Nanobody variants against a DUF86 domain-containing protein

The target was a DUF86 domain-containing protein from Actinomycetota, and the sequence used may represent one domain of it. The site was a largely helical surface with an adjoining loop, where hydrophobic side chains lay among arginines and aspartates.

Target sequence: MTASRDDRLRRRLRDLQRFADDAAYTVELGAAAYLEDSSYGRVLRNNGRHIVVQVATVVEKLPPEFKAEYPDVDWVAIGRMRNLIAHHYDNVDDRLVFAALQRRIPALIERLFRDNGAS

Starting nanobody (VHH) sequence: QVQLQESGGGLVQPGGSLRLSCAASGFTFSDYPMSWVRQAPGEGREWVSYINAGGDIIYYADSVKGRFTIARDNVKNTLYLLMDSLKSDDTAVYYCARDAMQGVGGRDVDGLDVWGQGTQVTVSS

Computed backbone of the complex, before any changes:
Amino acid sequence: MTASRDDRLRRRLRDLQRFADDAAYTVELGAAAYLEDSSYGRVLRNNGRHIVVQVATVVEKLPPEFKAEYPDVDWVAIGRMRNLIAHHYDNVDDRLVFAALQRRIPALIERLFRDNGAS
Amino acid sequence: QVQLQESGGGLVQPGGSLRLSCAASGFTFSDYPMSWVRQAPGEGREWVSYINAGGDIIYYADSVKGRFTIARDNVKNTLYLLMDSLKSDDTAVYYCARDAMQGVGGRDVDGLDVWGQGTQVTVSS
């Protein structure tokens, strides 16, 4: 609505794109390395978990009127994605975190930017 | 113990209809999105349809859109797939699966953490 509100929205959408880029890079390093019982695997998994939390945090800050433009997005489920990490844990299912990095986060960003970034 | 059990499969002629059911137990069914997935002989698993926890967001694969209807009953802890206008290409084992996390849509199998054993649907003349 105001210029300040539009600036905040644009900033949050740019942050989401950056996190999706980070997710894609993490996925390119491979599921085998990501899930490996090693220090390298632990660093990758901590990174992947952080990306999921950051995406959920930015989405939580998106204006309700913006979210209403995307009724096909399950905004509640995005919040639950964070809960798999935040509430439970020595039992984080890192296969599910990797799946979120590989498919769910990119799909969200593509959906949001398709309408905002279409030529 | 978390379980999903499918039923309702069978042999049907092209153009026919079937209703699949999936009974859920051992978890709070109404908290989870759910999907139907199918696997034809010699092929990978193909996502078919998704319904969110509340039942108000539904997706279909293009191959089944307009012919299949997903529904859930959160009181009976049951997921359904109503299949109309069946084709030979619909022949597969059909699985219900619980979606553990969700961004946009559940148009993939990678976020599915609990699977049933499957029910066979065969469409042949």

Binding was never measured, and every structure and outcome described here came from a computational prediction. Residues are numbered sequentially along each chain rather than by an antibody scheme.

The target's loop ran from P71 to D74, and the helical part of the site included A77 to L84 and R95 to R111. The nanobody met it mainly through its third binding loop, CDR3, with further contacts from CDR1 and CDR2. Each trial altered the best design so far, called the incumbent, and was compared with it.

Trial 1 changed Y to M at position 59 in CDR2 and G to K at position 105 in CDR3. Y59 had rested against target D72 and hydrogen-bonded to its backbone, while G105 had only grazed target R104. The pair was predicted to destabilize the complex greatly and was dropped. The variant could not be placed reliably on the target. Methionine lacks the hydroxyl for that hydrogen bond, and lysine would bring positive charge near an arginine, so either change could have been responsible.

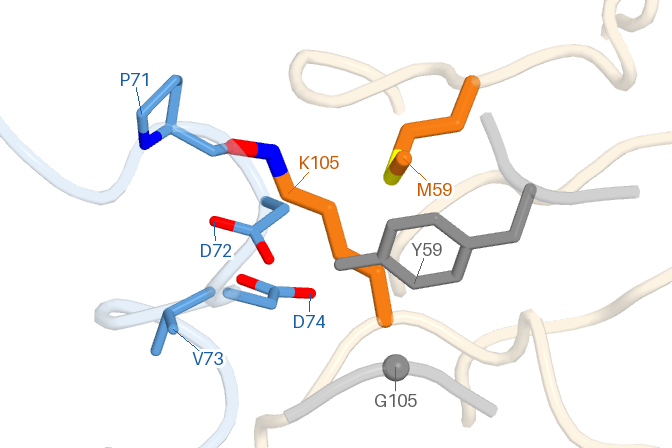
Y to M at position 59 and G to K at position 105, with old side chains in gray, new ones in orange and target P71, D72, V73 and D74 in blue. Dashes in these pictures mark polar contacts in a single prediction; the text counts only contacts that most of the models share.

Trial 2 changed R to V at position 107, a CDR3 residue with no consistent contact with the target. The variant came out behind in the prediction, and the incumbent stayed. Its binding position was uncertain, and the contacts did not explain the loss.

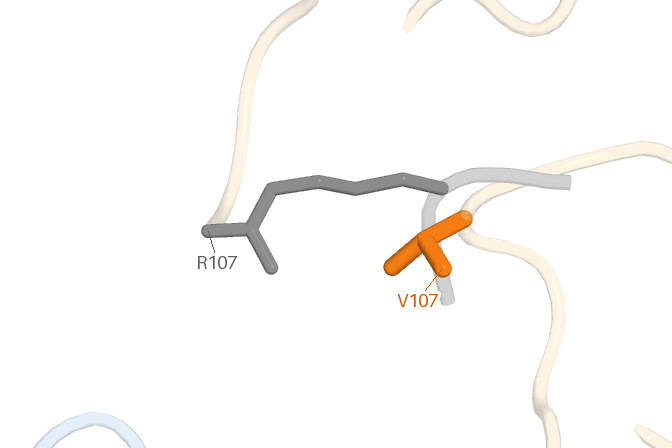
R to V at position 107, overlaid on the earlier design's pose, with no target residue near enough to draw.

Trial 3 made two changes in CDR3, G to S at position 103 and G to A at position 105. G103 had lightly touched target D74, I78 and R104, and G105 had brushed R104. Together the changes were predicted to be harmful, and neither was kept. No dependable arrangement of the complex emerged. Glycine allows backbone shapes that other residues resist, so the loop may have needed that freedom at one of these positions.

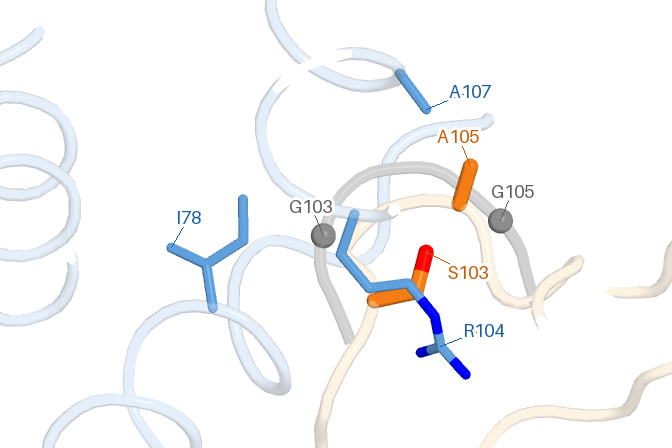
G to S at position 103 and G to A at position 105, overlaid on the earlier design's pose beside target I78, R104 and A107.

Trial 4 changed N to S at position 52 in CDR2, where the asparagine had made only marginal contact with target D74. The change was predicted to be harmless but no improvement, so the incumbent remained. Serine touched D74 just as lightly, which suggested that either small polar residue could serve. Elsewhere, binder M101 lost its contact with target M81 and its backbone hydrogen bond to R104, and binder Q102 came away from D74, at no apparent net cost.

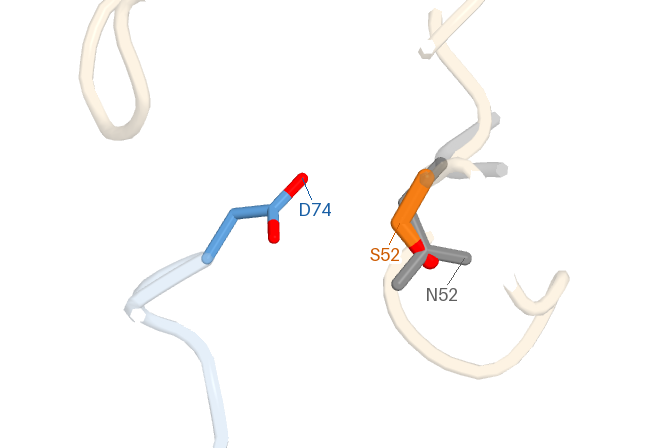
N to S at position 52, beside target D74.

Trial 5 changed Q to G at position 102 and G to L at position 103, both in CDR3. Q102 had lain against target D74 and A77, and G103 had skimmed D74, I78 and R104. The pair was predicted to stabilize the complex, and this variant became the incumbent. The backbone of G102 now hydrogen-bonded to target R104, while L103 settled against I78, R104 and L108. Binder M101 traded its own backbone hydrogen bond to R104 for packing against that residue. Glycine may have let the loop turn its backbone toward the arginine, and leucine may have covered hydrophobic surface, but the trial did not separate these effects.

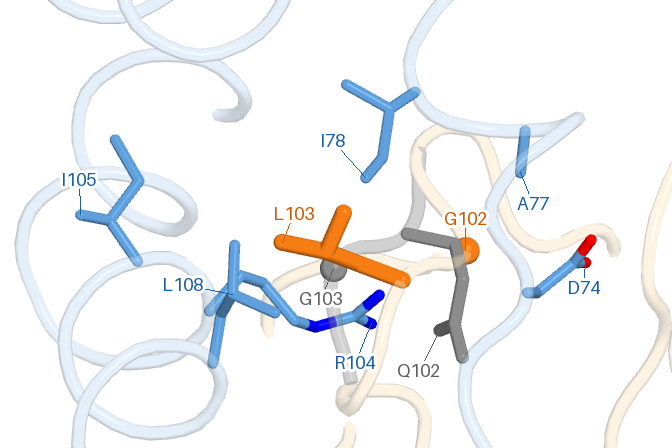
Q to G at position 102 and G to L at position 103, among target D74, A77, I78, R104 and L108.

Trial 6 changed D to W at position 99 and D to W at position 108. Both CDR3 aspartates had formed salt bridges with target R104, and D108 had also leaned on R103. The variant came out far behind in the prediction and was discarded. It had no trustworthy docked position. The likely causes were the removal of both negative partners of R104 and the difficulty of fitting bulky rings in their place.

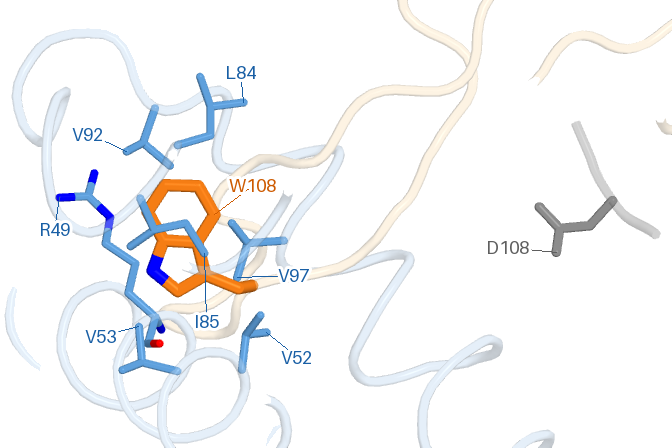
D to W at position 108, overlaid on the earlier design's pose, with target R49, V52, V53, L84, I85, V92 and V97.

Trial 7 changed A to N at position 53 in CDR2 and G to E at position 111 in CDR3. A53 had just reached target D74, and G111 had made glancing contact with target L96, A99 and R104. The combination was predicted to be very harmful, and the incumbent held. The prediction did not settle on a binding geometry. Glutamate may have been too large for the space at position 111, even with an arginine nearby, though a cost at position 53 could not be excluded.

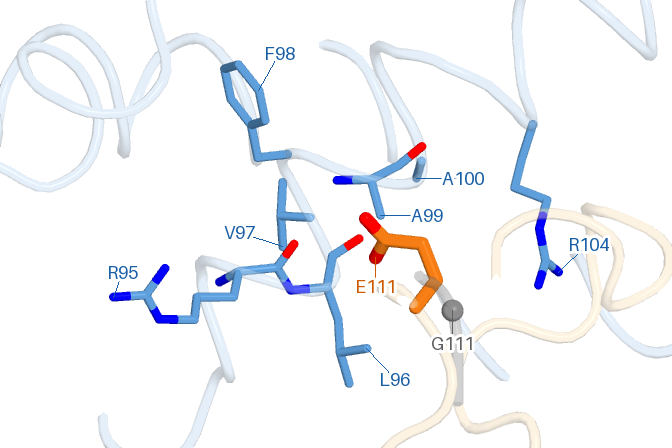
G to E at position 111, overlaid on the earlier design's pose near target R95 to A100 and R104.

Trial 8 changed D to Q at position 108, the CDR3 aspartate that had rested on target R103 and paired with R104. This was predicted to destabilize the complex and was not carried forward. Glutamine kept the contact with R103 but lost the salt bridge, and a new contact between binder D110 and target A99 did not make up the difference. Because the change was made alone, it suggested that the negative charge at position 108 mattered.

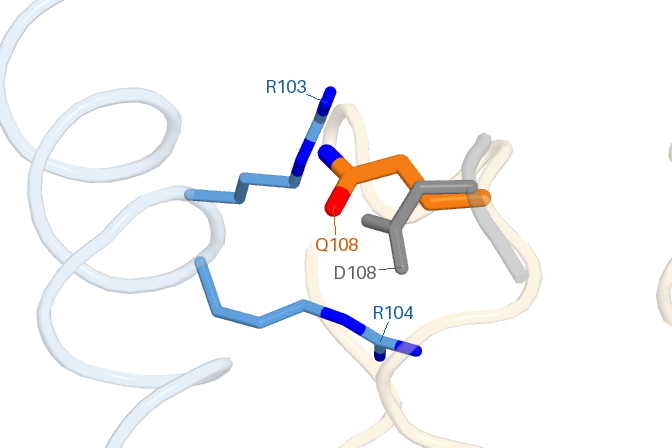
D to Q at position 108, beside target R103 and R104.

Trial 9 again changed R to V at position 107, now in the incumbent carrying G102 and L103. The arginine still had no lasting contact with the target. The variant came out about level in the prediction and was not adopted. Valine made no regular contact either, and binder M101 lost its packing against target R104. The contrast with trial 2 suggested that the effect of this change depended on the rest of the loop.

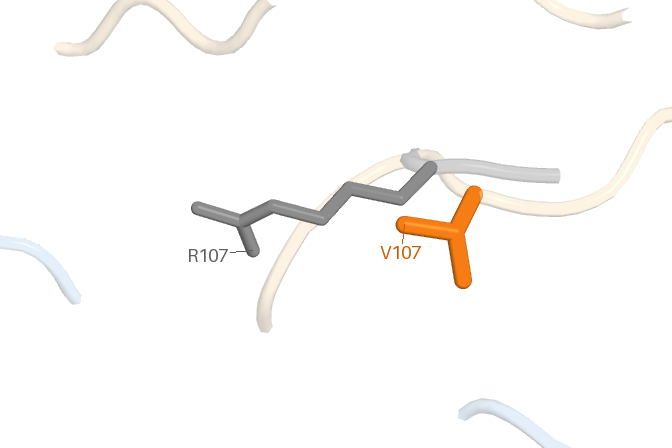
R to V at position 107, with no target residue close enough to show.

Trial 10 changed A to P at position 100 in CDR3, where alanine had lightly touched target M81 and L96. The change was predicted to be helpful and joined the incumbent. Proline made only faint contact with target L84 and L96, while binder D108 gained packing against R104. Since proline added little direct contact, its ring may have helped by restricting the backbone to a shape that suited the site.

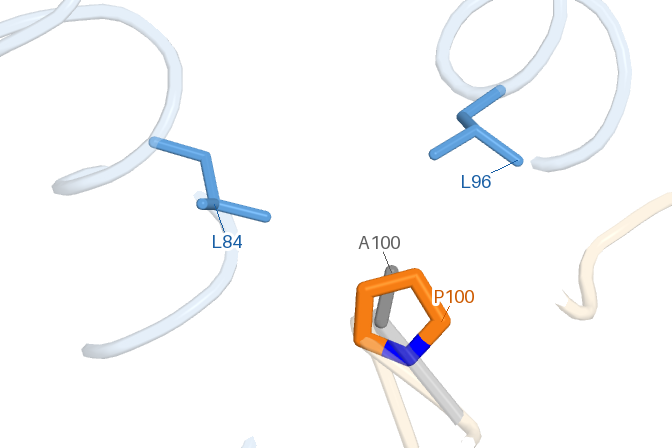
A to P at position 100, near target L84 and L96.

Trial 11 changed N to D at position 52 in CDR2 and V to A at position 104 in CDR3. In this incumbent N52 had sat against target D74, and binder V104 had nestled among target V73, A107 and L108. The pair was predicted to destabilize the complex severely and was rejected. The new contacts could not be read with confidence. Aspartate would put a negative charge beside D74, and alanine would fill less of a hydrophobic patch, so both were plausible causes.

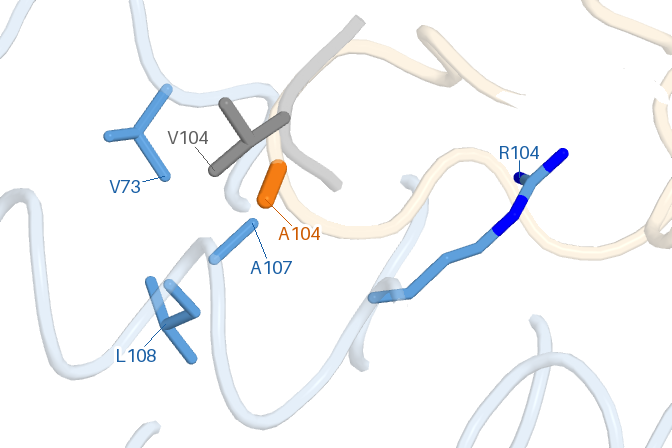
V to A at binder position 104, with target V73, R104, A107 and L108.

Trial 12 changed I to R at position 57 in CDR2 and D to Q at position 99 in CDR3. I57 had lain across target D72 and D74, and D99 had formed a salt bridge with R104. The variant came out far behind in the prediction, leaving the incumbent in place. No reliable complex was obtained. An arginine near two aspartates might seem attractive, but any such benefit was probably outweighed by loss of the isoleucine's fit, the salt bridge or both.

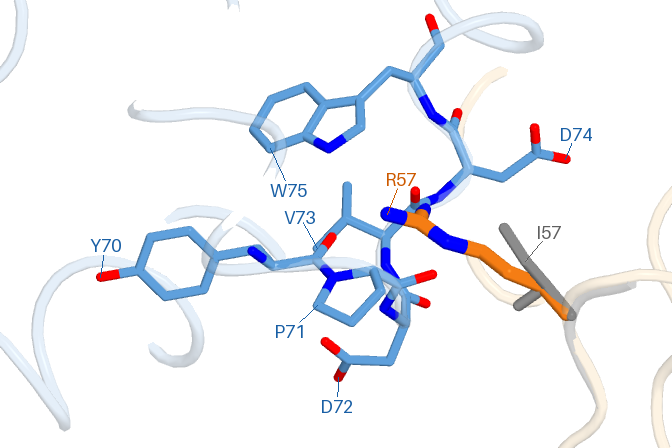
I to R at position 57, overlaid on the earlier design's pose beside target Y70 to W75.

Trial 13 changed G to A at position 111, the CDR3 glycine that had grazed target L96, A99 and R104. This was predicted to be very harmful and was dropped. The nanobody's placement became uncertain. That a single methyl group cost so much implied either very little room or a backbone shape that needed glycine. Either reading also fitted the glutamate in trial 7.

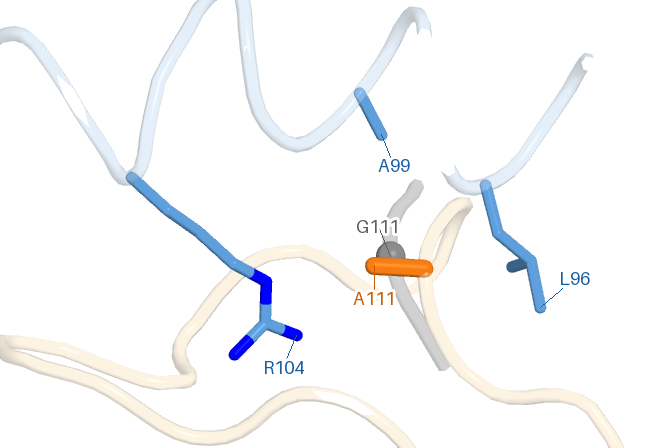
G to A at position 111, near target L96, A99 and R104.

Trial 14 changed L to E at position 103 and D to W at position 110, both in CDR3. L103 had pressed against target I78, M81 and R104, and D110 had formed a salt bridge with target R103. The changes were predicted to destabilize the complex strongly and were not kept. E103 gained a salt bridge with R104, while W110 lay against R103 and made a backbone hydrogen bond to R104. Binder D108 lost its packing on R104. The new bonds may have been too little to offset a charge placed beside hydrophobic residues and the lost charge pairing with R103.

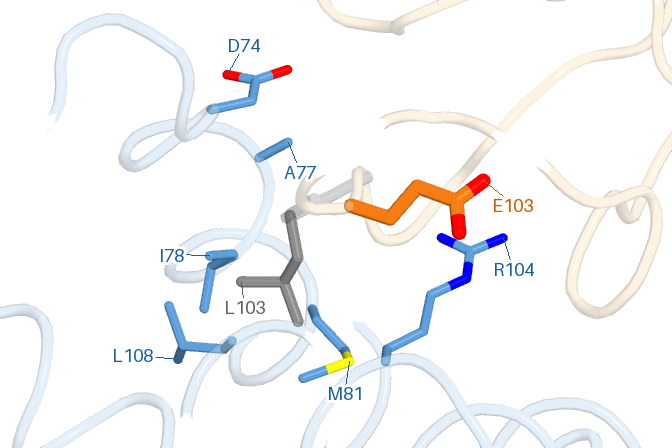
L to E at position 103, among target D74, A77, I78, M81, R104 and L108.

Trial 15 changed Y to K at position 50 in CDR2, where tyrosine had hydrogen-bonded to target D74. The variant came out behind in the prediction, so tyrosine stayed. Rather than pairing with D74, the lysine ended up near the positive charge of target R104. Binder V104 also lost contact with target A107, and binder D108 lost its packing on R104. The missing hydrogen bond and charge repulsion probably both contributed.

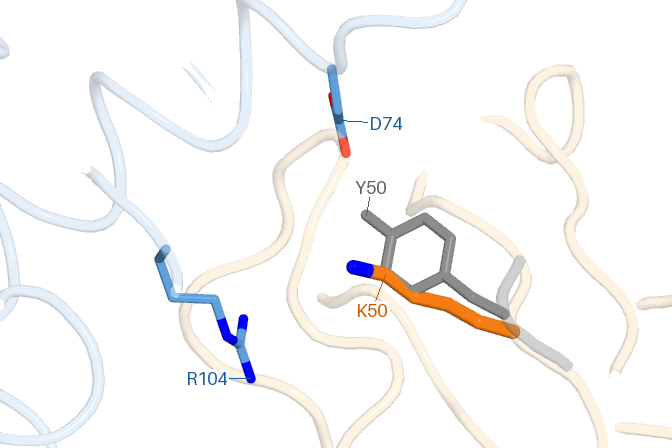
Y to K at position 50, with target D74 and R104.

Trial 16 changed N to S at position 52 in CDR2 and L to G at position 103 in CDR3. N52 had rested on target D74, and L103 on I78, M81 and R104. The pair was predicted to be helpful, and the variant became the incumbent. S52 only brushed D74, but the restored G103 formed a hydrogen bond with it, backbone to backbone. In CDR1, D31 gained a salt bridge with target R80 and P33 met A77, while binder P100 closed against L84. Removing the leucine may have let the nanobody sit closer. Serine had made no difference in trial 4, but that was with a different CDR3, so neither change could take sole credit.

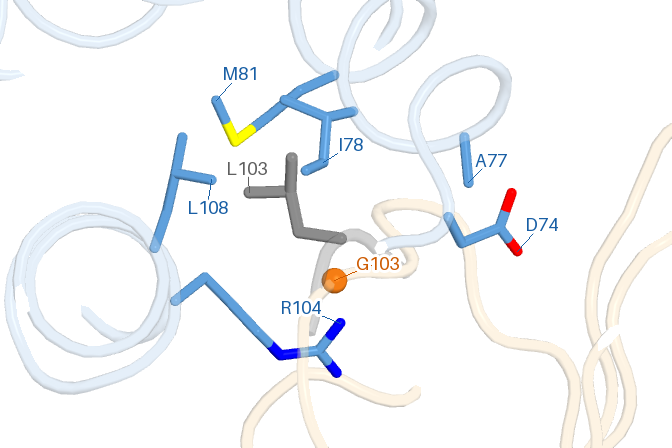
L to G at position 103, among target D74, A77, I78, M81, R104 and L108.

The variant from trial 16 was the best overall and came out far ahead of the start in the prediction, with moderate confidence in its modelled interface. It carried N to S at position 52, A to P at position 100 and Q to G at position 102, with position 103 back at its original glycine.

Final sequence: QVQLQESGGGLVQPGGSLRLSCAASGFTFSDYPMSWVRQAPGEGREWVSYISAGGDIIYYADSVKGRFTIARDNVKNTLYLLMDSLKSDDTAVYYCARDPMGGVGGRDVDGLDVWGQGTQVTVSS

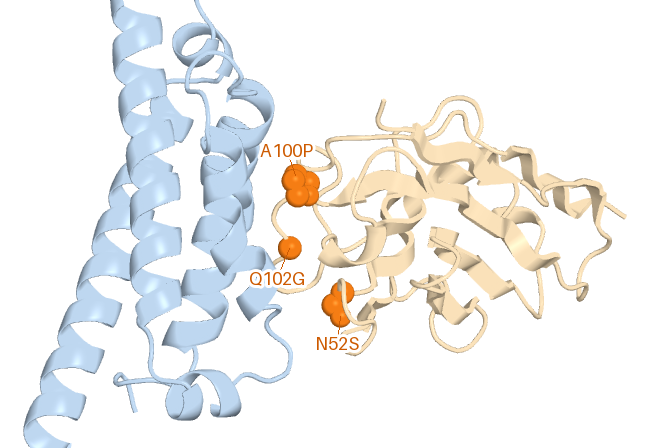
The whole final complex, with the target in pale blue, the binder in pale orange and the side chains that differ from the start as orange spheres.

The predictions favored a binder that surrounded target R104 with negative side chains and backbone hydrogen bonds. Binder D99 and D108 supplied the charge, with the clearest evidence at position 108. Hydrophobic side chains covered the surface nearby, with binder M101 on target M81, L84 and A100, and binder V104 on target V73, L108 and R111. In CDR2, Y50 and Y59 hydrogen-bonded to the target's loop and I57 lay against it, while D31 in CDR1 paired with target R80.

The predictions also favored a CDR3 with proline at position 100 and glycines at 102, 103 and 111, where backbone shape seemed to matter more than side-chain bulk. They argued against even a small side chain at position 111, a neutral glutamine at 108 and a lysine at 50. Less certainly, because the changes came in pairs, they argued against replacing binder I57, Y59, D99, G105 or D110, shrinking V104, or putting a negative charge at position 52 or 103.